Editing a nanobody against Litorilituus acylphosphatase

The target is an acylphosphatase from Litorilituus, or possibly one domain of it. The site spans a helical surface, the loop that follows it and a neighbouring strand.

Target sequence: MTTKQIKAIVSGKVQRVWFRANTQKKAIELGLTGQAINLANGNVEVIACGEQADIEQLIAWLHIGSEKAVVDKVEVEELESVATFTDFTTG

Starting nanobody (VHH): EVQLQASGGGLVQAGGSLRLSCAASGSILSNYLVAWYRQSPGKERELVAKSILEFTNYADSVKGRFTISNDAAKNTVDLQMNSLKPEDTAVYYCNAKPYDSLLRGYYSDGVWGQGTQVTVSS

Predicted complex (target, then binder):
Amino acid sequence: MTTKQIKAIVSGKVQRVWFRANTQKKAIELGLTGQAINLANGNVEVIACGEQADIEQLIAWLHIGSEKAVVDKVEVEELESVATFTDFTTG
Amino acid sequence: EVQLQASGGGLVQAGGSLRLSCAASGSILSNYLVAWYRQSPGKERELVAKSILEFTNYADSVKGRFTISNDAAKNTVDLQMNSLKPEDTAVYYCNAKPYDSLLRGYYSDGVWGQGTQVTVSS
Repeated sequence: MTTKQIKAIVSGKVQRVWFRANTQKKAIELGLTGQAINLANGNVEVIACGEQADIEQLIAWLHIGSEKAVVDKVEVEELESVATFTDFTTG
Repeated sequence: EVQLQASGGGLVQAGGSLRLSCAASGSILSNYLVAWYRQSPGKERELVAKSILEFTNYADSVKGRFTISNDAAKNTVDLQMNSLKPEDTAVYYCNAKPYDSLLRGYYSDGVWGQGTQVTVSS
């Protein structure tokens, strides 16, 4: 299996700091598809699909985040590939 | 397992520079999320800078003055501190969390080095 799908829950000061937009930019640079969604509890949910090595680069970046973000925790779960993404969006 | 040693602290005049070093044995630090924290008396410990792979981020209070960098030859993660201010006076600590654990979603507090005192006189 060459394509993987993961879900990452990112906590900290990660909303209203351009975190989703920068995640999208990084994901596109890495050739990943998926989405970054603000959650009601203040966290950001990231779903990323693509090659393992590229996903690993995105996960490393998520621990750093955008310039104004303060990332406290990134919780990662590998998913079954149940959703198909053609691009990387924000919501 | 990794063991950390923080060094490089000392007394310096305002406007001066210091370079802190977080040295590791047992593992290569480039495979870790490495962070520098500091704690002043009577205050909570605060994040100063963090680094993983090529990615870095800084606390607002130190941006433009401090630089975190990886020295693969020495297996250290260094914190170059320029334009130091009395407000930078604190005990500085380094922390390392294994990248493999972070990729699998396994969260831990990581490994802490002993602190090194930085004192900036006015």

Numbering is sequential along each chain, not by an antibody scheme. All structures and effects here are computed predictions, not measurements.

At the start, the binder's CDR2 gathers around target Ala60 and Ile64, while its CDR3 reaches target Glu56, Ile59, His63 and Lys73. Binder Leu33 in CDR1 also meets His63, and framework Lys63 forms a salt bridge with target Glu67.

What does Y107W do to predicted affinity? It leaves it about the same. In CDR3, either aromatic ring rests against target Lys73, so the larger one seems to add nothing. The starting design stays.

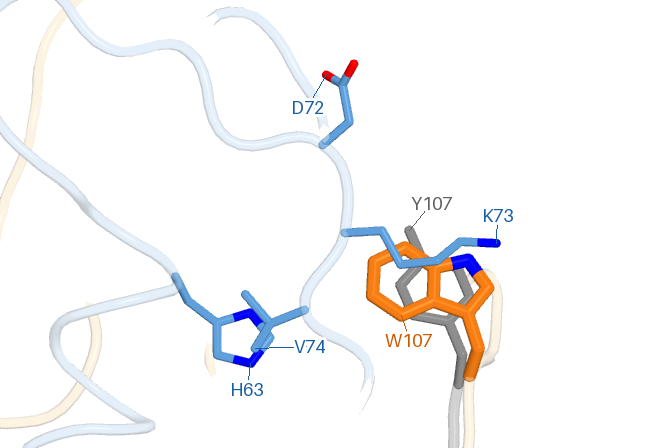
Y107W is shown with the old side chain gray, the new one orange, and target His63, Asp72, Lys73 and Val74 blue. Throughout, dashed lines are the polar contacts of just the one model drawn; the text goes by what most predictions agree on, which may be fewer bonds.

Is L53F best categorised as affinity-enhancing, reducing or neutral? Enhancing, by prediction. In CDR2, leucine touches only target Ala60, whereas phenylalanine also reaches Gln57, and binder Tyr99 gains a hydrogen bond to the Ala60 backbone. The broader ring probably covers the helix better. This becomes the best design so far.

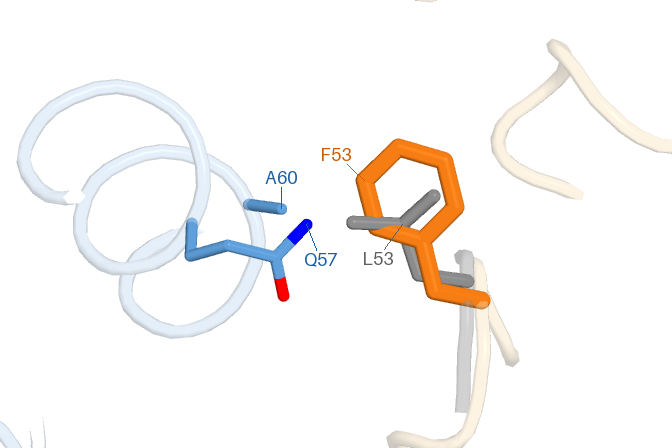
L53F is shown with target Gln57 and Ala60.

Is the modelled effect of Y107R on affinity positive, negative or null? Negative. Arginine still lies against target Lys73, but plausibly pays for bringing two positive charges together. Binder Tyr99 also loses its bond to target Ala60. Tyrosine stays.

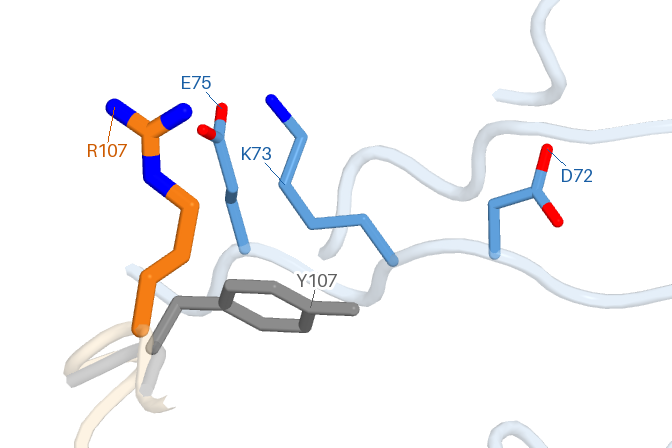
Y107R is shown with target Asp72, Lys73 and Glu75.

In which direction does F53G/G105E shift predicted affinity? Steeply downward, and the candidate cannot be placed reliably on the target. Glycine removes the ring that covered target Gln57 and Ala60, while glutamate adds bulk and charge where CDR3 grazed target Val76. Either could be responsible.

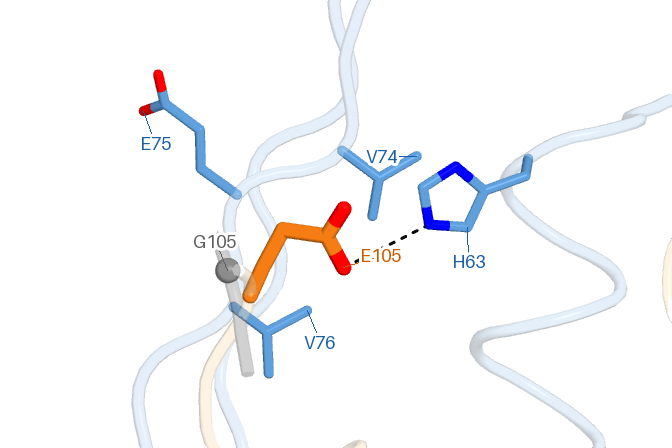
G105E is shown with target His63, Val74, Glu75 and Val76.

Would L103A/Y107R likely compromise the binder's hold? Yes, severely in the prediction, which yields no dependable binding arrangement. Alanine shortens the CDR3 leucine that lay against target Glu56 and Ile59. Y107R alone does less harm, suggesting that lost nonpolar contact adds to the damage.

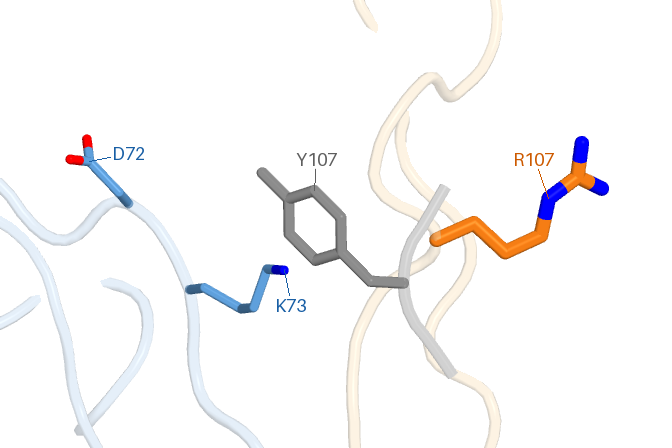
Y107R is shown with target Asp72 and Lys73, with the candidate laid onto the earlier design's pose.

Is T56Y expected to enhance or reduce affinity? Neither. Both side chains only brush target Ile64 from CDR2, and binder Tyr99 loses its bond to target Ala60 without evident cost. The edit is not kept.

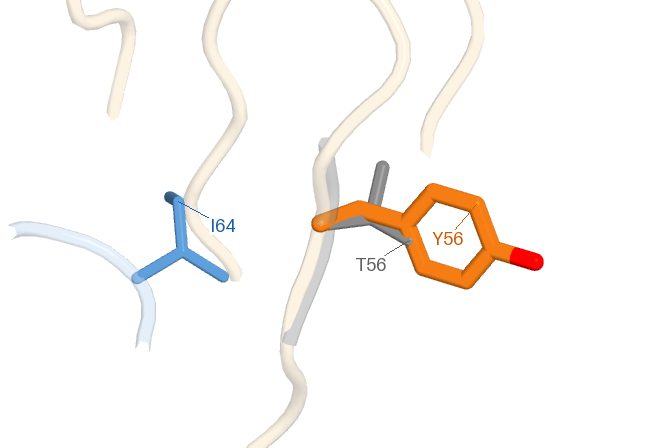
T56Y is shown with target Ile64.

What does L103F do to computed affinity? It reduces it. Phenylalanine meets target Glu56 and Ile59 just as leucine does, so the contacts do not explain the drop. The ring may be too bulky here.

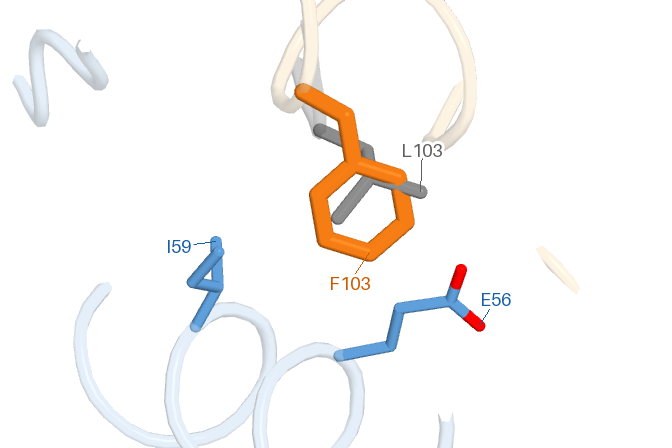
L103F is shown with target Glu56 and Ile59.

How should E54K/N57I be categorised: enhancing, reducing or neutral? Strongly affinity-reducing, by prediction. In CDR2, isoleucine keeps contact with target Ile64 but loses asparagine's hydrogen bonds to the Ile64 and Ser66 backbone. Binder Lys54 gives up glutamate's faint touch on target Gln57. Packing also lapses between binder Phe53 and target Gln57, and between binder Lys63 and target Glu67. The missing bonds are a plausible cause, though the charge reversal may contribute.

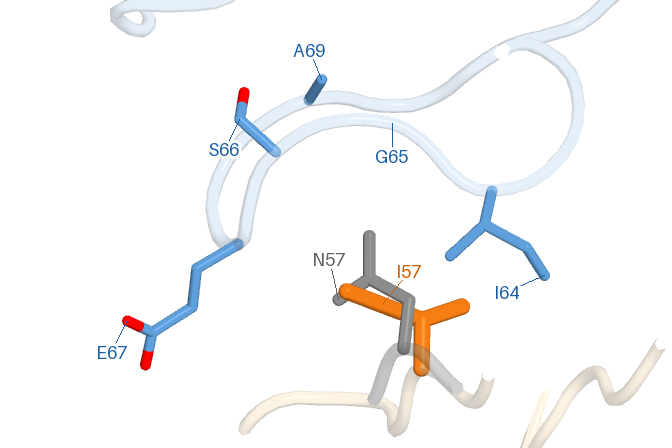
N57I is shown with target Ile64, Gly65, Ser66, Glu67 and Ala69.

Does F53Q have a positive, negative or null effect on predicted affinity? Negative. Glutamine lets go of target Gln57 and scarcely reaches Ala60, suggesting that a flexible polar chain covers this patch poorly. Binder Tyr107 gains a hydrogen bond to target His63, while binder Tyr99 loses its bond to Ala60.

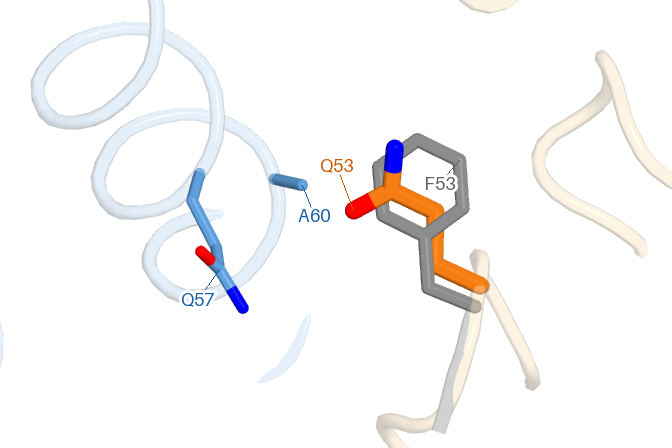
F53Q is shown with target Gln57 and Ala60.

Which way is Y99R predicted to shift affinity? Neither way, appreciably. This CDR3 tyrosine bonds to the backbone of target Glu56 and Ala60 and leans on Ile59 and Ala60, whereas arginine finds no lasting partner. Binder Tyr107 also leaves target Lys73. New contacts may compensate: the backbone of binder Leu102 bonds to target His63, and binder Leu103 reaches Ala60. Tyrosine is retained.

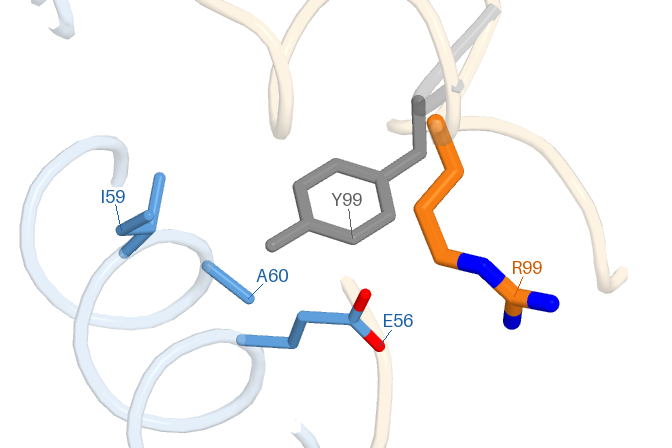
Y99R is shown with target Glu56, Ile59 and Ala60.

Would F53L/T56I likely loosen the binder's hold? Yes, the modelled hold weakens. Leucine keeps target Ala60 but not Gln57, and isoleucine, like threonine, only skims target Ile64. Binder Asn57 loses both backbone bonds, and binder Lys63 stops packing against target Glu67. Undoing L53F could account for the decline, but T56I is not tested alone.

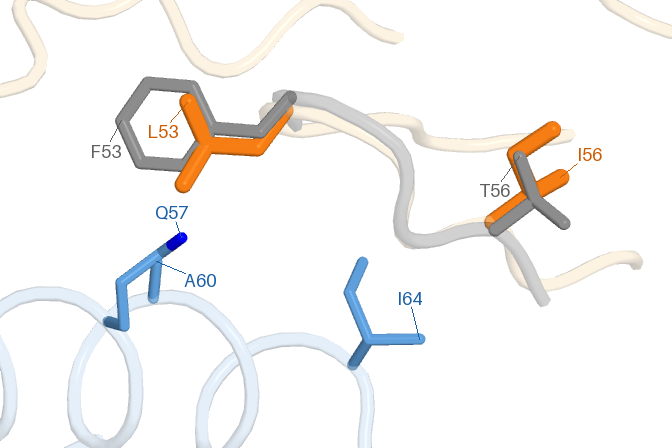
F53L/T56I is shown with target Gln57, Ala60 and Ile64.

Is K50L/I52V expected to be affinity-enhancing or affinity-reducing? Greatly reducing, with no trustworthy model of the complex. In CDR2, leucine cannot replace lysine's hydrogen bonds to the backbone of target His63 and Val71, and valine trims a side chain that met target Ala60 and Ile64. Their shares of the loss cannot be separated.

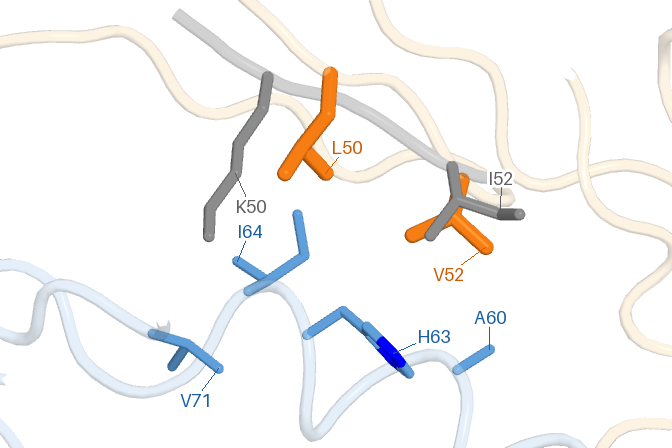
K50L/I52V is shown with target Ala60, His63, Ile64 and Val71.

What does L102V do to modelled affinity? It lowers it. This CDR3 leucine rests on target His63, while valine makes no consistent contact, probably because it is too short.

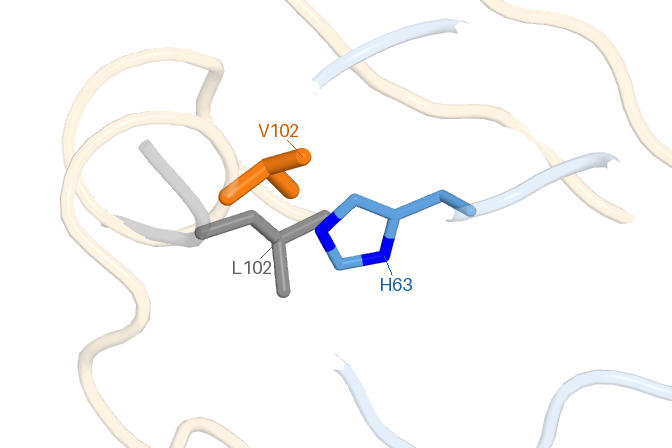
L102V is shown with target His63.

Does F55S/Y58E count as affinity-enhancing, reducing or neutral? It is predicted to be sharply reducing, and no convincing placement emerges. Serine removes a CDR2 ring nestled among target Lys26, Ala60, Trp61 and Ile64, a likely cost. Binder Tyr58 has no stable target contact, but glutamate there could disturb the nanobody itself.

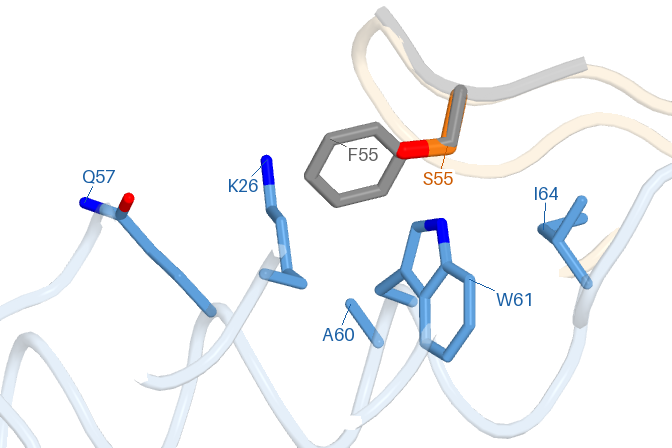
F55S is shown with target Lys26, Gln57, Ala60, Trp61 and Ile64.

Is the computed effect of T56S on affinity positive, negative or null? Essentially null. Serine grazes target Ile64 as threonine does, consistent with a peripheral position. The best design so far still carries only L53F.

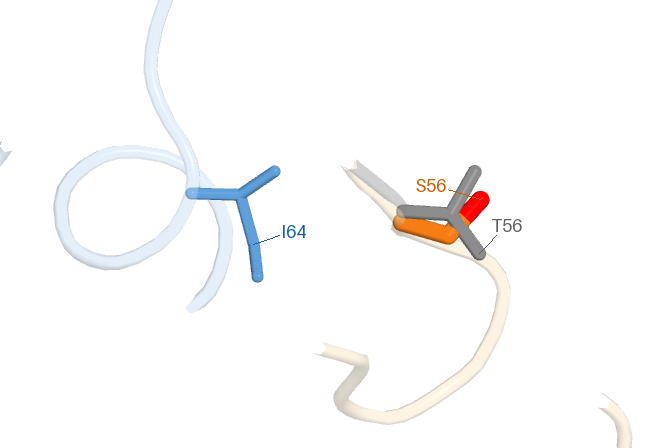
T56S is shown with target Ile64.

In which direction does F55W/K97R move predicted affinity? Upward. Tryptophan keeps phenylalanine's target partners, Lys26, Ala60, Trp61 and Ile64, and may fill the space among them more fully. In CDR3, Arg97 just reaches target His63, where lysine had no regular contact. Meanwhile, binder Ile52 loses target Ala60, and binder Phe53 loses both Gln57 and Ala60. Neither edit can take sole credit, and both enter the best design so far.

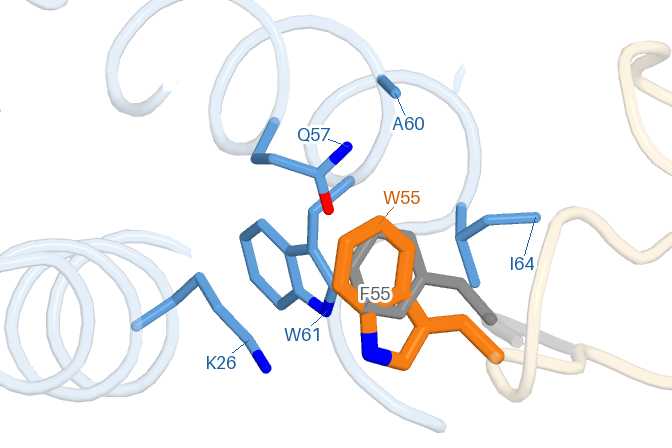
F55W is shown with target Lys26, Gln57, Ala60, Trp61 and Ile64.

Would I52L likely compromise the hold on the target? Unlikely, as the predicted hold stays about the same. Leucine keeps target Ile64 and regains Ala60, but the extra contact brings no clear benefit. Isoleucine stays.

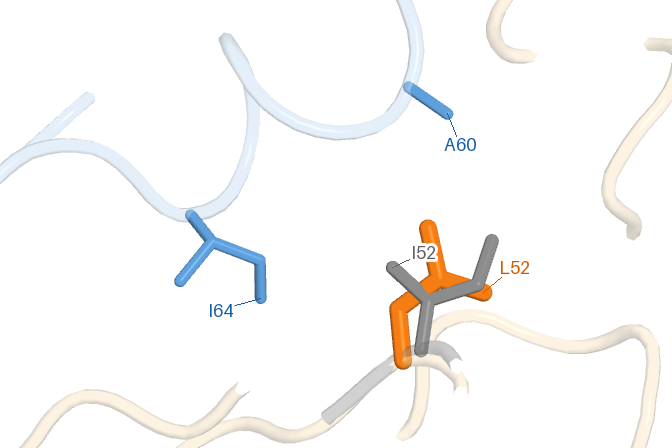
I52L is shown with target Ala60 and Ile64.

Is L103V expected to enhance or reduce affinity? It is expected to enhance it, and is kept. Valine retains target Glu56 and Ile59, while binder Tyr107 comes away from target Lys73, so the contacts offer no clear explanation. A compact branched chain may simply fit better, in keeping with phenylalanine's poorer result.

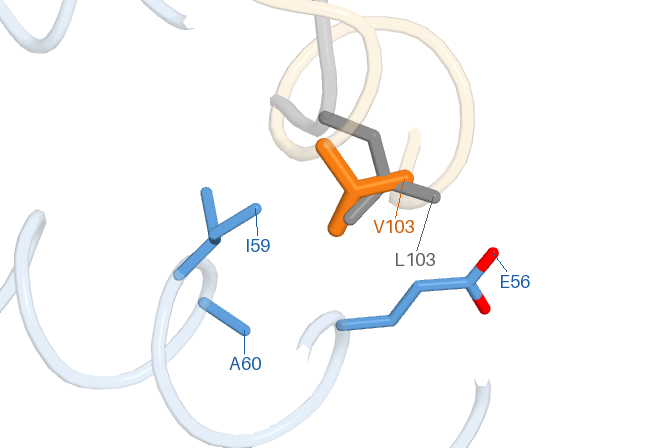
L103V is shown with target Glu56, Ile59 and Ala60.

The best design overall is L53F/F55W/K97R/L103V. Its interface is confidently modelled and predicted to be far better than the starting one.

Final sequence: EVQLQASGGGLVQAGGSLRLSCAASGSILSNYLVAWYRQSPGKERELVAKSIFEWTNYADSVKGRFTISNDAAKNTVDLQMNSLKPEDTAVYYCNARPYDSLVRGYYSDGVWGQGTQVTVSS

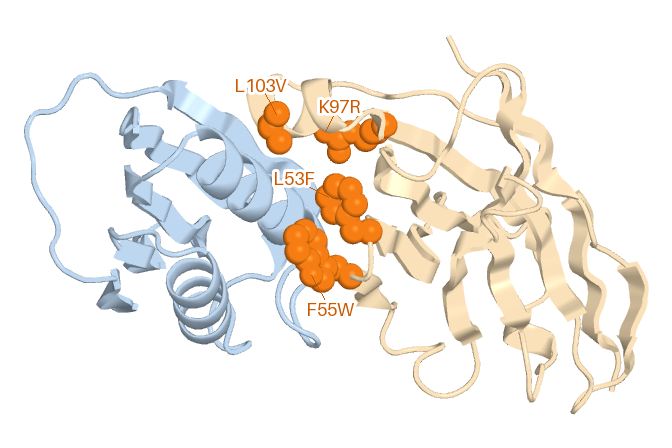
The whole final complex is shown with the target pale blue, the binder pale orange and the side chains that differ from the start as orange spheres.

The predictions favor a binder that covers the target helix around Ala60 and Ile64 with nonpolar side chains and hydrogen-bonds to the nearby backbone. In CDR2, that means a large aromatic at 55, best seen as tryptophan accompanied by Arg97 in CDR3, and phenylalanine at 53, although its direct contacts fade in the final design. Binder Lys50 and Asn57 supply the backbone bonds and appear worth preserving, though each is edited only as part of a pair.

In CDR3, the predictions favor leucine's reach at 102, toward target His63, and valine's compactness at 103, against target Glu56 and Ile59. The binder tolerates leucine at 52, serine or tyrosine at 56, arginine at 99 and tryptophan at 107. The predictions argue against glutamine at 53, valine at 102, phenylalanine at 103 and arginine at 107, and most strongly against paired edits that strip away a CDR2 ring, remove its backbone bonds or cut position 103 down to alanine.